# Designing a minibinder for the ATP synthase gamma chain

The surface covered here runs along the N-terminal helix of a bacterial ATP synthase gamma chain and onto a neighboring loop, with hydrophobic side chains flanked by charged ones. The binder is a three-helix miniprotein of 65 residues. All structures and binding effects below are computed, and none of these binders has been made or assayed.

Target sequence: MATLRDIRRRINSVRSTQQITKAMKMVAAAKLRKAQEQLLNARPYSFRLGQLLSHVAAKTNRQLHPLLTVREPKNVCYVVVSGDRGLCGSFNSNVIRRTRQEIENQPSEVQVSLIAIGKKGYDHFSRRKYNILERYTNFFDRMKFDHAVEISSRIQQLYLKEELDRVFVIFNEFKSAAVQRVVVEQLLPIQPQLPEYEKYPVDYLYEPSPEKILDEICPKNLNIQIWRILLESYAAEQGARMVAMESATDNAEEMIYDLTLYYNKVRQATITKEIAEIVGGAEALRS

Starting binder: DSFFDDDNNLTPTGEEFLKKAREEDPDEAELVEKMIEVVKSIPDPKEIMKLFEELIEEFLKKQDQ

A model of the two together, with the target as the first chain:
């Protein structure tokens, strides 16, 4: 049976933990709000640039730009986007598990490689028999568009040298503070969407040519897609961390309640026993 | 598991959490270490939370550069 002092100490330790998890939720919430502002700008731009690319590509042969060129998928790369840190529920494990599933679904003749964005994904795959081409870690809290350009440039280089035939990215898409969804998107070859011609003013010209316009916009499209994906993942991580910290805080509150009830029961039993011992001792003296 | 023992010292669970924080982000690990010192030195929960808000604000300013 635990002593009253032991139970009281346990209550105090759980309360101390609860206060730390409350504070960590506040930090994650602040980071999320900042990331949401950036994402509000990136998503519409990413969408509009994709539409422009699709419109121009529809007027040319898709094979005219190397980043649009489709070849037999012999070398497939997965870009896995995780965080650098834990304490975010299943955020990292979900994207890692999805990446393993996607690799396992590839035919055995396909050569699979990885690019790890985030320390958690890198640590997982580097300890196993995976071909990791590149690692990008420890940049999320100071993330700049230049980080997306750097990653994009390396992926483009590999694709243009025909070292990769398909490039997929696997990341947590931000839906809300409480909801994140793991998605798989094809980065390369770029997949043009069917253009909605009536949505674009027809008054602009393809000068000097559709091919030269593609030379400019294909790399920019990849840059902004990667930037959006990095922002999506960061926002999703902060949302997942908020939820994890809130849950930990709530669990601590329930434990404090239960321990307080147990404390009061033990205290009452102790008082009852002490009274019985006093009464019993007094009876013995009367004999 | 609890983060602190009955004497307000880190448990093995608390030590592992702090070790992981140091490995993942030294700046956030410093914040957590300061929070632990505040919890150990100050008995009033309201005062603890006020100090946490100040520490978090300083941490976020460093992140914003």
């Amino acid at each position: 049976m635990a002593t009253l002092r032991d139970i009281r100490r346990r209550i105090n330790s759980v309360r101390s933990t609860q206060q730390i998890t409350k504070a960590m939720k506040m930090v994650a919430a602040a980071k999320l709000r900042k990331a949401q502002e950036q994402l509000l700008n990136a998503r519409p731009y990413s969408f509009r640039l994709g539409q422009l690319l699709s419109h121009v590509a529809a007027k040319t042969n898709r094979q005219l730009h190397p980043l649009l060129t489709v070849r037999e998928p012999k070398n497939v790369c997965y870009v896995v986007v995780s965080g650098d840190r834990g304490l975010c529920g299943s955020f990292n494990s979900n994207v890692i598990r999805r990446t393993r599933q996607e690799i396992e679904n590839q035919p055995s003749e396909v050569q699979v490689s990885l690019i790890a964005i985030g320390k958690k994904g890198y640590d997982h795959f580097s300890r196993r028999k995976y071909n990791i081409l590149e690692r990008y870690t420890n940049f999320f809290d100071r993330m700049k568009f230049d980080h997306a350009v750097e990653i994009s440039s390396r992926i483009q280089q590999l694709y243009l040298k025909e070292e990769l035939d398909r490039v997929f990215v696997i990341f947590n898409e931000f839906k809300s503070a409480a909801v994140q969804r793991v998605v798989v998107e094809q980065l390369l070859p770029i997949q043009p969407q069917l253009p909605e011609y009536e949505k674009y003013p027809v008054d602009y010209l393809y000068e000097p040519s559709p091919e030269k316009i593609l030379d400019e916009i294909c790399p920019k499209n990849l840059n902004i897609q990667i930037w959006r994906i990095l922002l999506e993942s960061y926002a999703a991580e902060q949302g997942a961390r908020m939820v994890a910290m809130e849950s930990a805080t709530d669990n601590a509150e329930e434990m404090i309640y239960d321990l307080t009830l147990y404390y009061n029961k033990v205290r009452q039993a102790t008082i009852t026993k002490e009274i019985a011992e006093i009464v019993g001792g007094a009876e013995a003296l009367r004999s | 598991d609890s983060f602190f023992d009955d004497d307000n010292n880190l448990t093995p669970t608390g030590e592992e959490f702090l070790k992981k924080a140091r490995e993942e982000d030294p700046d956030e690990a410093e914040l957590v270490e300061k929070m632990i010192e505040v919890v150990k030195s100050i008995p009033d929960p309201k005062e603890i939370m006020k100090l946490f808000e100040e520490l978090i604000e300083e941490f976020l300013k460093k992140q914003d550069q």

At the outset, the binder's third helix lies against target Q19, I20, A23, M26 and V27, while its first helix reaches the loop around target R85. Each candidate is compared with the baseline, the best design so far.

## 1. F3Y and E53I

Together, F3Y and E53I are predicted to weaken binding. Binder F3, in the N-terminal loop, rests on target I20, while E53 in helix 3 only grazes target M26. Tyrosine may bring an unwelcome hydroxyl to a nonpolar contact, but the candidate has no reliable placement in which to check this. The baseline stays.

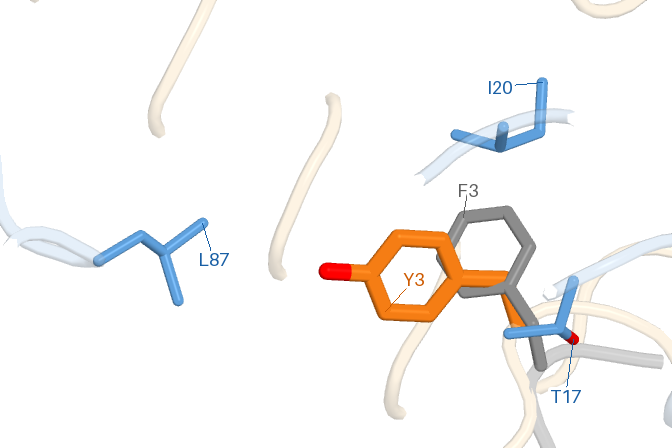
F3Y near target T17, I20 and L87, with the old side chain gray, the new one orange and target residues blue. Each close-up shows one of several predicted models, with close polar atoms joined by dashes; the description keeps to bonds found in a majority of the models.

## 2. F17M and E24S

With F17M and E24S, both in helix 1, predicted binding is essentially unchanged. Methionine keeps the contact with target M24 and trades L87 for I20, suggesting that another hydrophobic side chain can serve here. Serine retains only a faint touch on target D84 and R85, where glutamate packed. Neither mutation is kept.

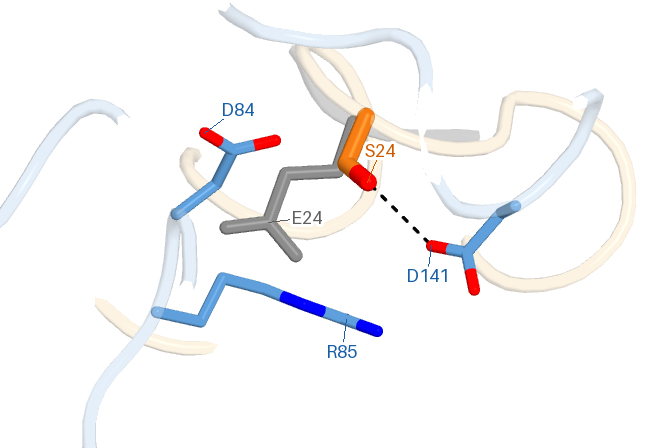
E24S beside target D84, R85 and D141, with the old binder superposed on the new pose.

## 3. F17S and I36F

The pairing of F17S with I36F is predicted to weaken binding, and is dropped. No dependable complex emerges. A small, polar serine probably cannot replace phenylalanine against target M24 and L87. Binder I36 in helix 2 hardly reaches target I20, though a bulkier residue there could disturb the binder's own packing.

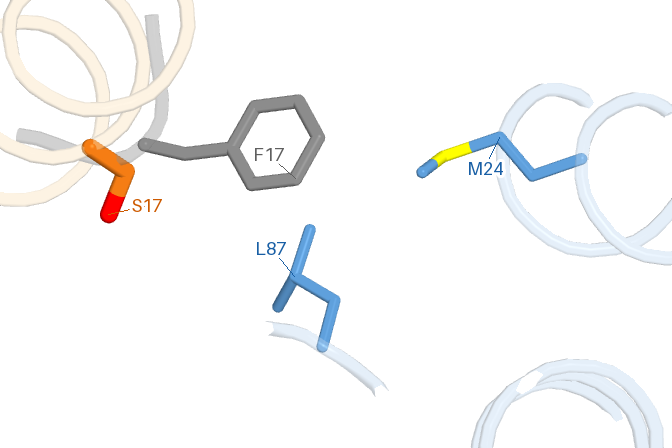
F17S near target M24 and L87, with the candidate overlaid on the earlier pose.

## 4. D5Y and D6R

Introducing D5Y and D6R into the N-terminal loop is expected to weaken binding, so the baseline stands. Binder D5 lightly touches target S13, and binder D6 sits near target R9 and R10. Placing arginine beside two arginines plausibly causes repulsion, although the new pose is too uncertain to show it.

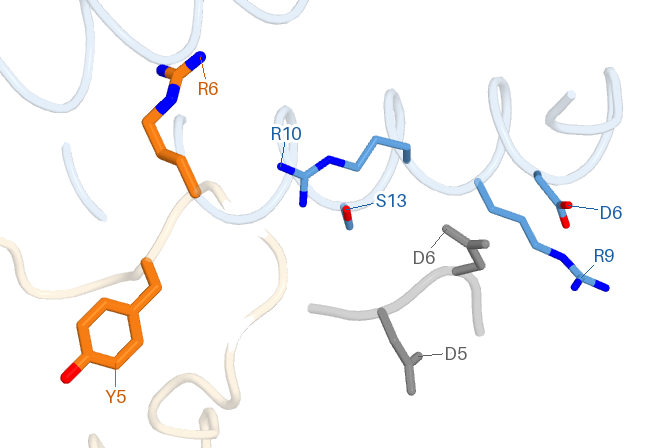
Binder D5Y and D6R near target D6, R9, R10 and S13, overlaid on the earlier pose.

## 5. I36A and M49V

Predicted binding weakens with I36A and M49V, and both are discarded. Binder M49 in helix 3 lies against target Q19, which the shorter valine may struggle to reach. Alanine at 36 might also leave a cavity within the binder. Without a credible pose, both explanations remain tentative.

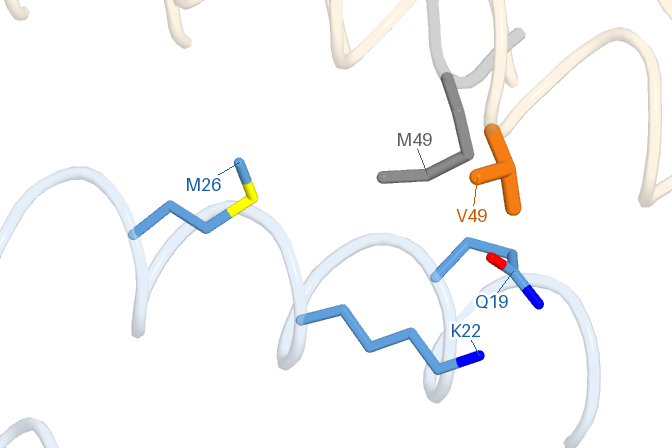
M49V with target Q19, K22 and M26.

## 6. N8K and K20E

N8K and K20E are predicted to strengthen binding greatly. Binder K20 in helix 1 had no stable target contact, whereas E20 forms a salt bridge with target K120, hydrogen bonds to the G86 backbone and lies against R85. An acid suits this basic patch, making it the likelier contributor, since loop residue K8 only brushes target N12 and S16. Binder E23 also gains a salt bridge with target K119. The pair enters the baseline.

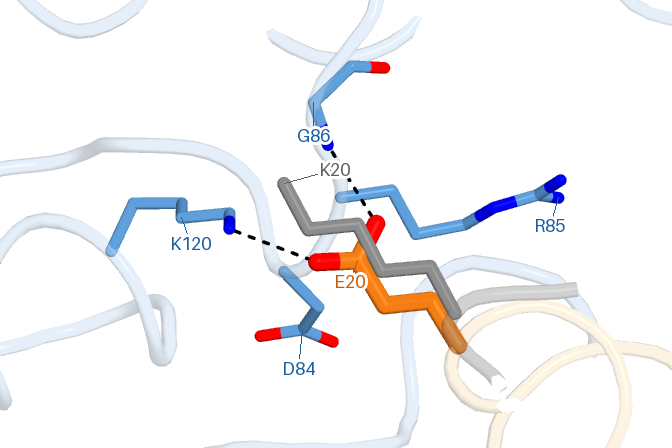
K20E among target D84, R85, G86 and K120, with the old binder superposed on the new pose.

## 7. D7W and E28W

A large predicted weakening of binding follows D7W and E28W. In the baseline, loop residue D7 pairs with target R9, and E28 in helix 2 bridges target K31 and R85 while touching V27. Tryptophan can form none of these salt bridges, which may explain why no convincing pose is found. Both acids stay.

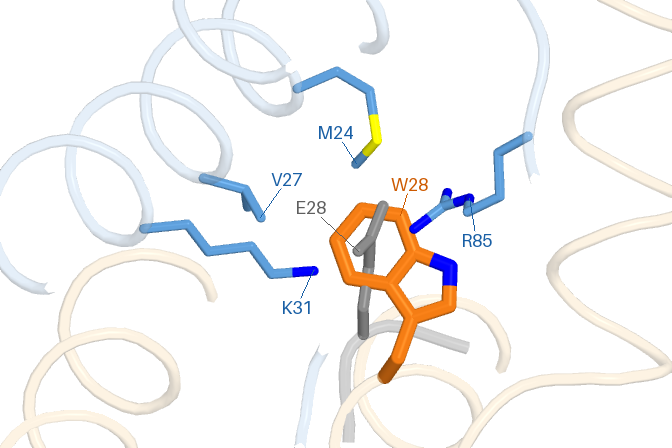
E28W near target M24, V27, K31 and R85, overlaid on the earlier pose.

## 8. M49Q and F59L

The helix 3 mutations M49Q and F59L are predicted to weaken binding sharply and are set aside. Binder M49 contacts target Q19, and F59 covers target V27. Glutamine is more polar and leucine smaller, so the helix may lose nonpolar contact at both places. The candidate's placement is unresolved.

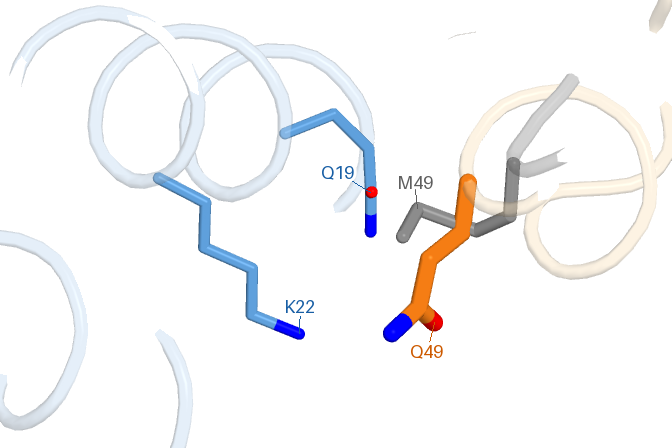
M49Q beside target Q19 and K22.

## 9. F17V and A21Y

F17V and A21Y leave predicted binding about level. Of phenylalanine's contacts with target M24, R85 and L87, valine keeps only L87. One helical turn along, tyrosine presses against target R85, which alanine scarcely reached, perhaps compensating. Binder D25 loses its salt bridge with target K31, and the baseline is retained.

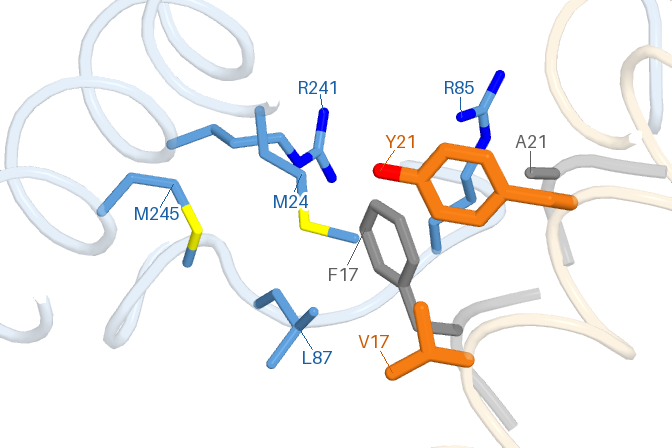
F17V and A21Y with target M24, R85, L87, R241 and M245.

## 10. D5W and I56L

Combining D5W with I56L is predicted to weaken binding substantially. Leucine in helix 3 preserves the contacts with target A23 and M26, so suspicion falls on the loop. There, a backbone hydrogen bond to target S13 disappears, and tryptophan only skims T17. Binder F3 also loses target I20, and F4 loses S16 and T17. Neither mutation advances.

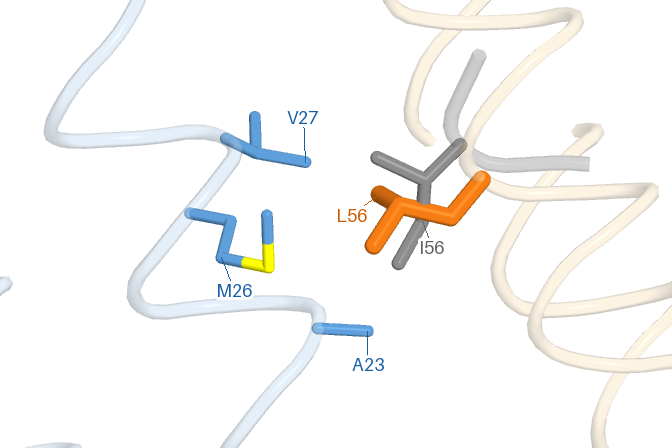
I56L against target A23, M26 and V27.

## 11. E28T and Q63N

Binding is expected to weaken markedly with E28T and Q63N, leaving the baseline in place. Threonine lacks the charge and reach with which E28 engages target K31 and R85. Binder Q63, at the end of helix 3, has a backbone hydrogen bond with target K34. The new pose is unreliable, but losing the glutamate is a plausible cause.

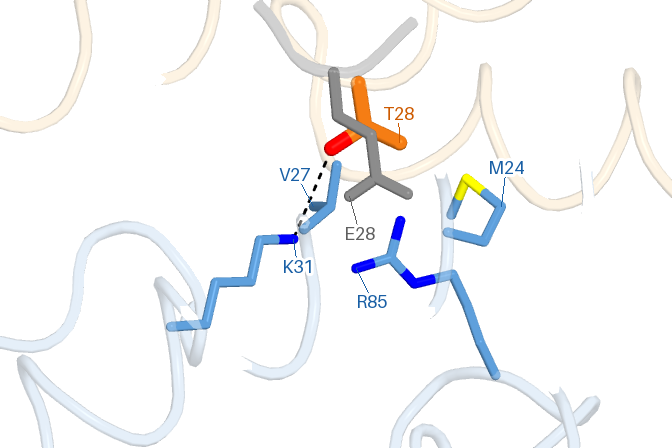
E28T with target M24, V27, K31 and R85.

## 12. K8N and P45D

The reversion K8N, paired with P45D, is predicted to weaken binding and is not adopted. Asparagine actually gains hydrogen bonds to target S13 and T17. At the start of helix 3, however, aspartate loses proline's packing on target R15 and its backbone hydrogen bond with Q19. Binder D6 also loses its salt bridge with target R10. These losses apparently outweigh the gains.

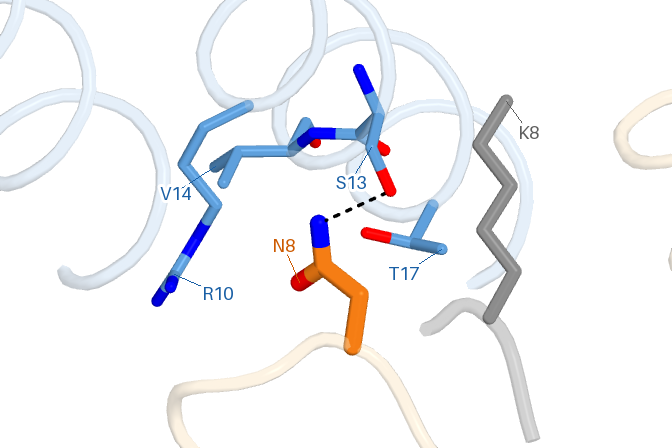
K8N near target R10, S13, V14 and T17, with the old binder superposed on the new pose.

## 13. E24T and M49W

E24T and M49W together are predicted to strengthen binding. Threonine keeps the packing on target D84 and R85 while removing a negative charge close to D84 and D141. Tryptophan extends methionine's contact with target Q19 across K22, A23 and M26. Either could help, though serine at 24 brought no net gain in candidate 2. Despite losing the salt bridge from binder E23 to target K119, this becomes the baseline.

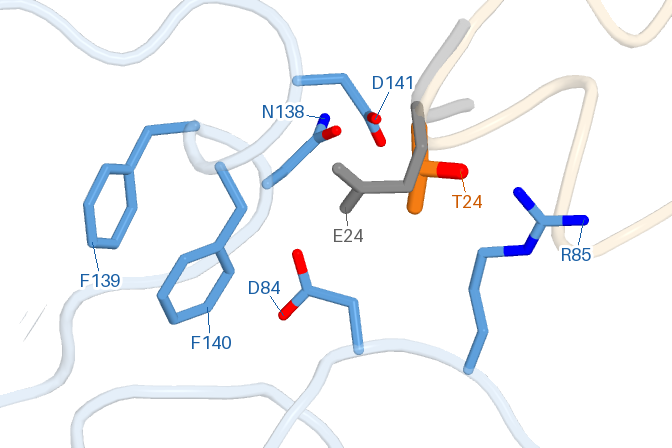
E24T beside target D84, R85, N138, F139, F140 and D141.

## 14. F4L and I56V

With F4L and I56V, predicted binding strengthens. Loop residue L4 keeps target T17 and I20 but loses S16, and V56 keeps target M26 but loses A23. Those contacts alone do not explain the gain. The smaller side chains may let the binder settle closer, since binder F3 now reaches target M245, and E28 and M35 reach target M24. Both mutations are kept.

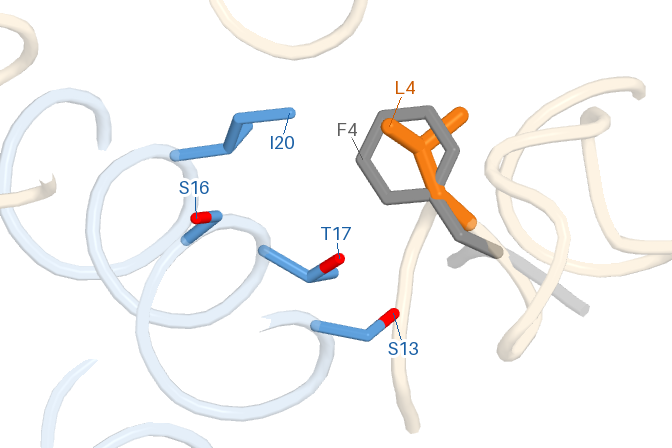
F4L with target S13, S16, T17 and I20.

## What the target wants from a binder

The best design carries F4L, N8K, K20E, E24T, M49W and I56V. It has a confidently modelled interface and is predicted to bind far more strongly than the starting binder.

Final binder: DSFLDDDKNLTPTGEEFLKEARETDPDEAELVEKMIEVVKSIPDPKEIWKLFEELVEEFLKKQDQ

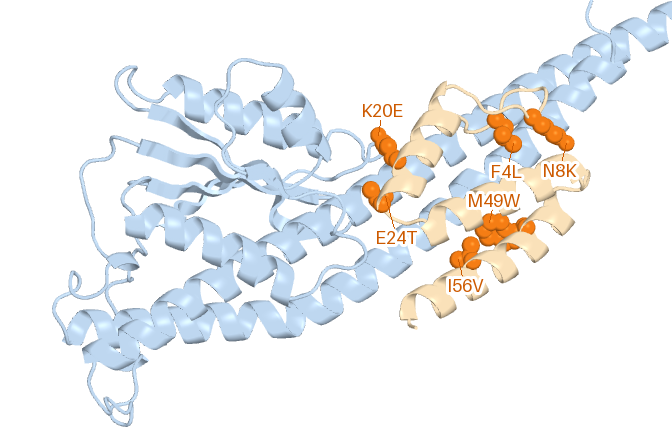
The final complex, with the target pale blue, the binder pale orange and side chains that differ from the start as orange spheres.

Because mutations came in pairs, individual preferences are inferences. The predictions favor hydrophobic cover over target I20, M24, L87 and M245, supplied by binder F3, L4, F17 and M35, with some freedom of size at 17. Along helix 3, they favor a broad aromatic at 49 across target Q19 to M26, supported by F52, a compact V56 and F59 on target V27.

Around this core, they favor acids facing basic residues: binder E20 at target K120, E28 between K31 and R85, D6 at R10, and D64 at K34. Binder position 24, near target D84 and D141, appears to suit a neutral residue.

The changes to avoid, judging by the pairs predicted to weaken binding, are removing the acid at binder 28 or 6, placing aromatics at 5 or 7, resizing I36, replacing P45 with aspartate, and putting small or polar side chains at 49 or serine at 17.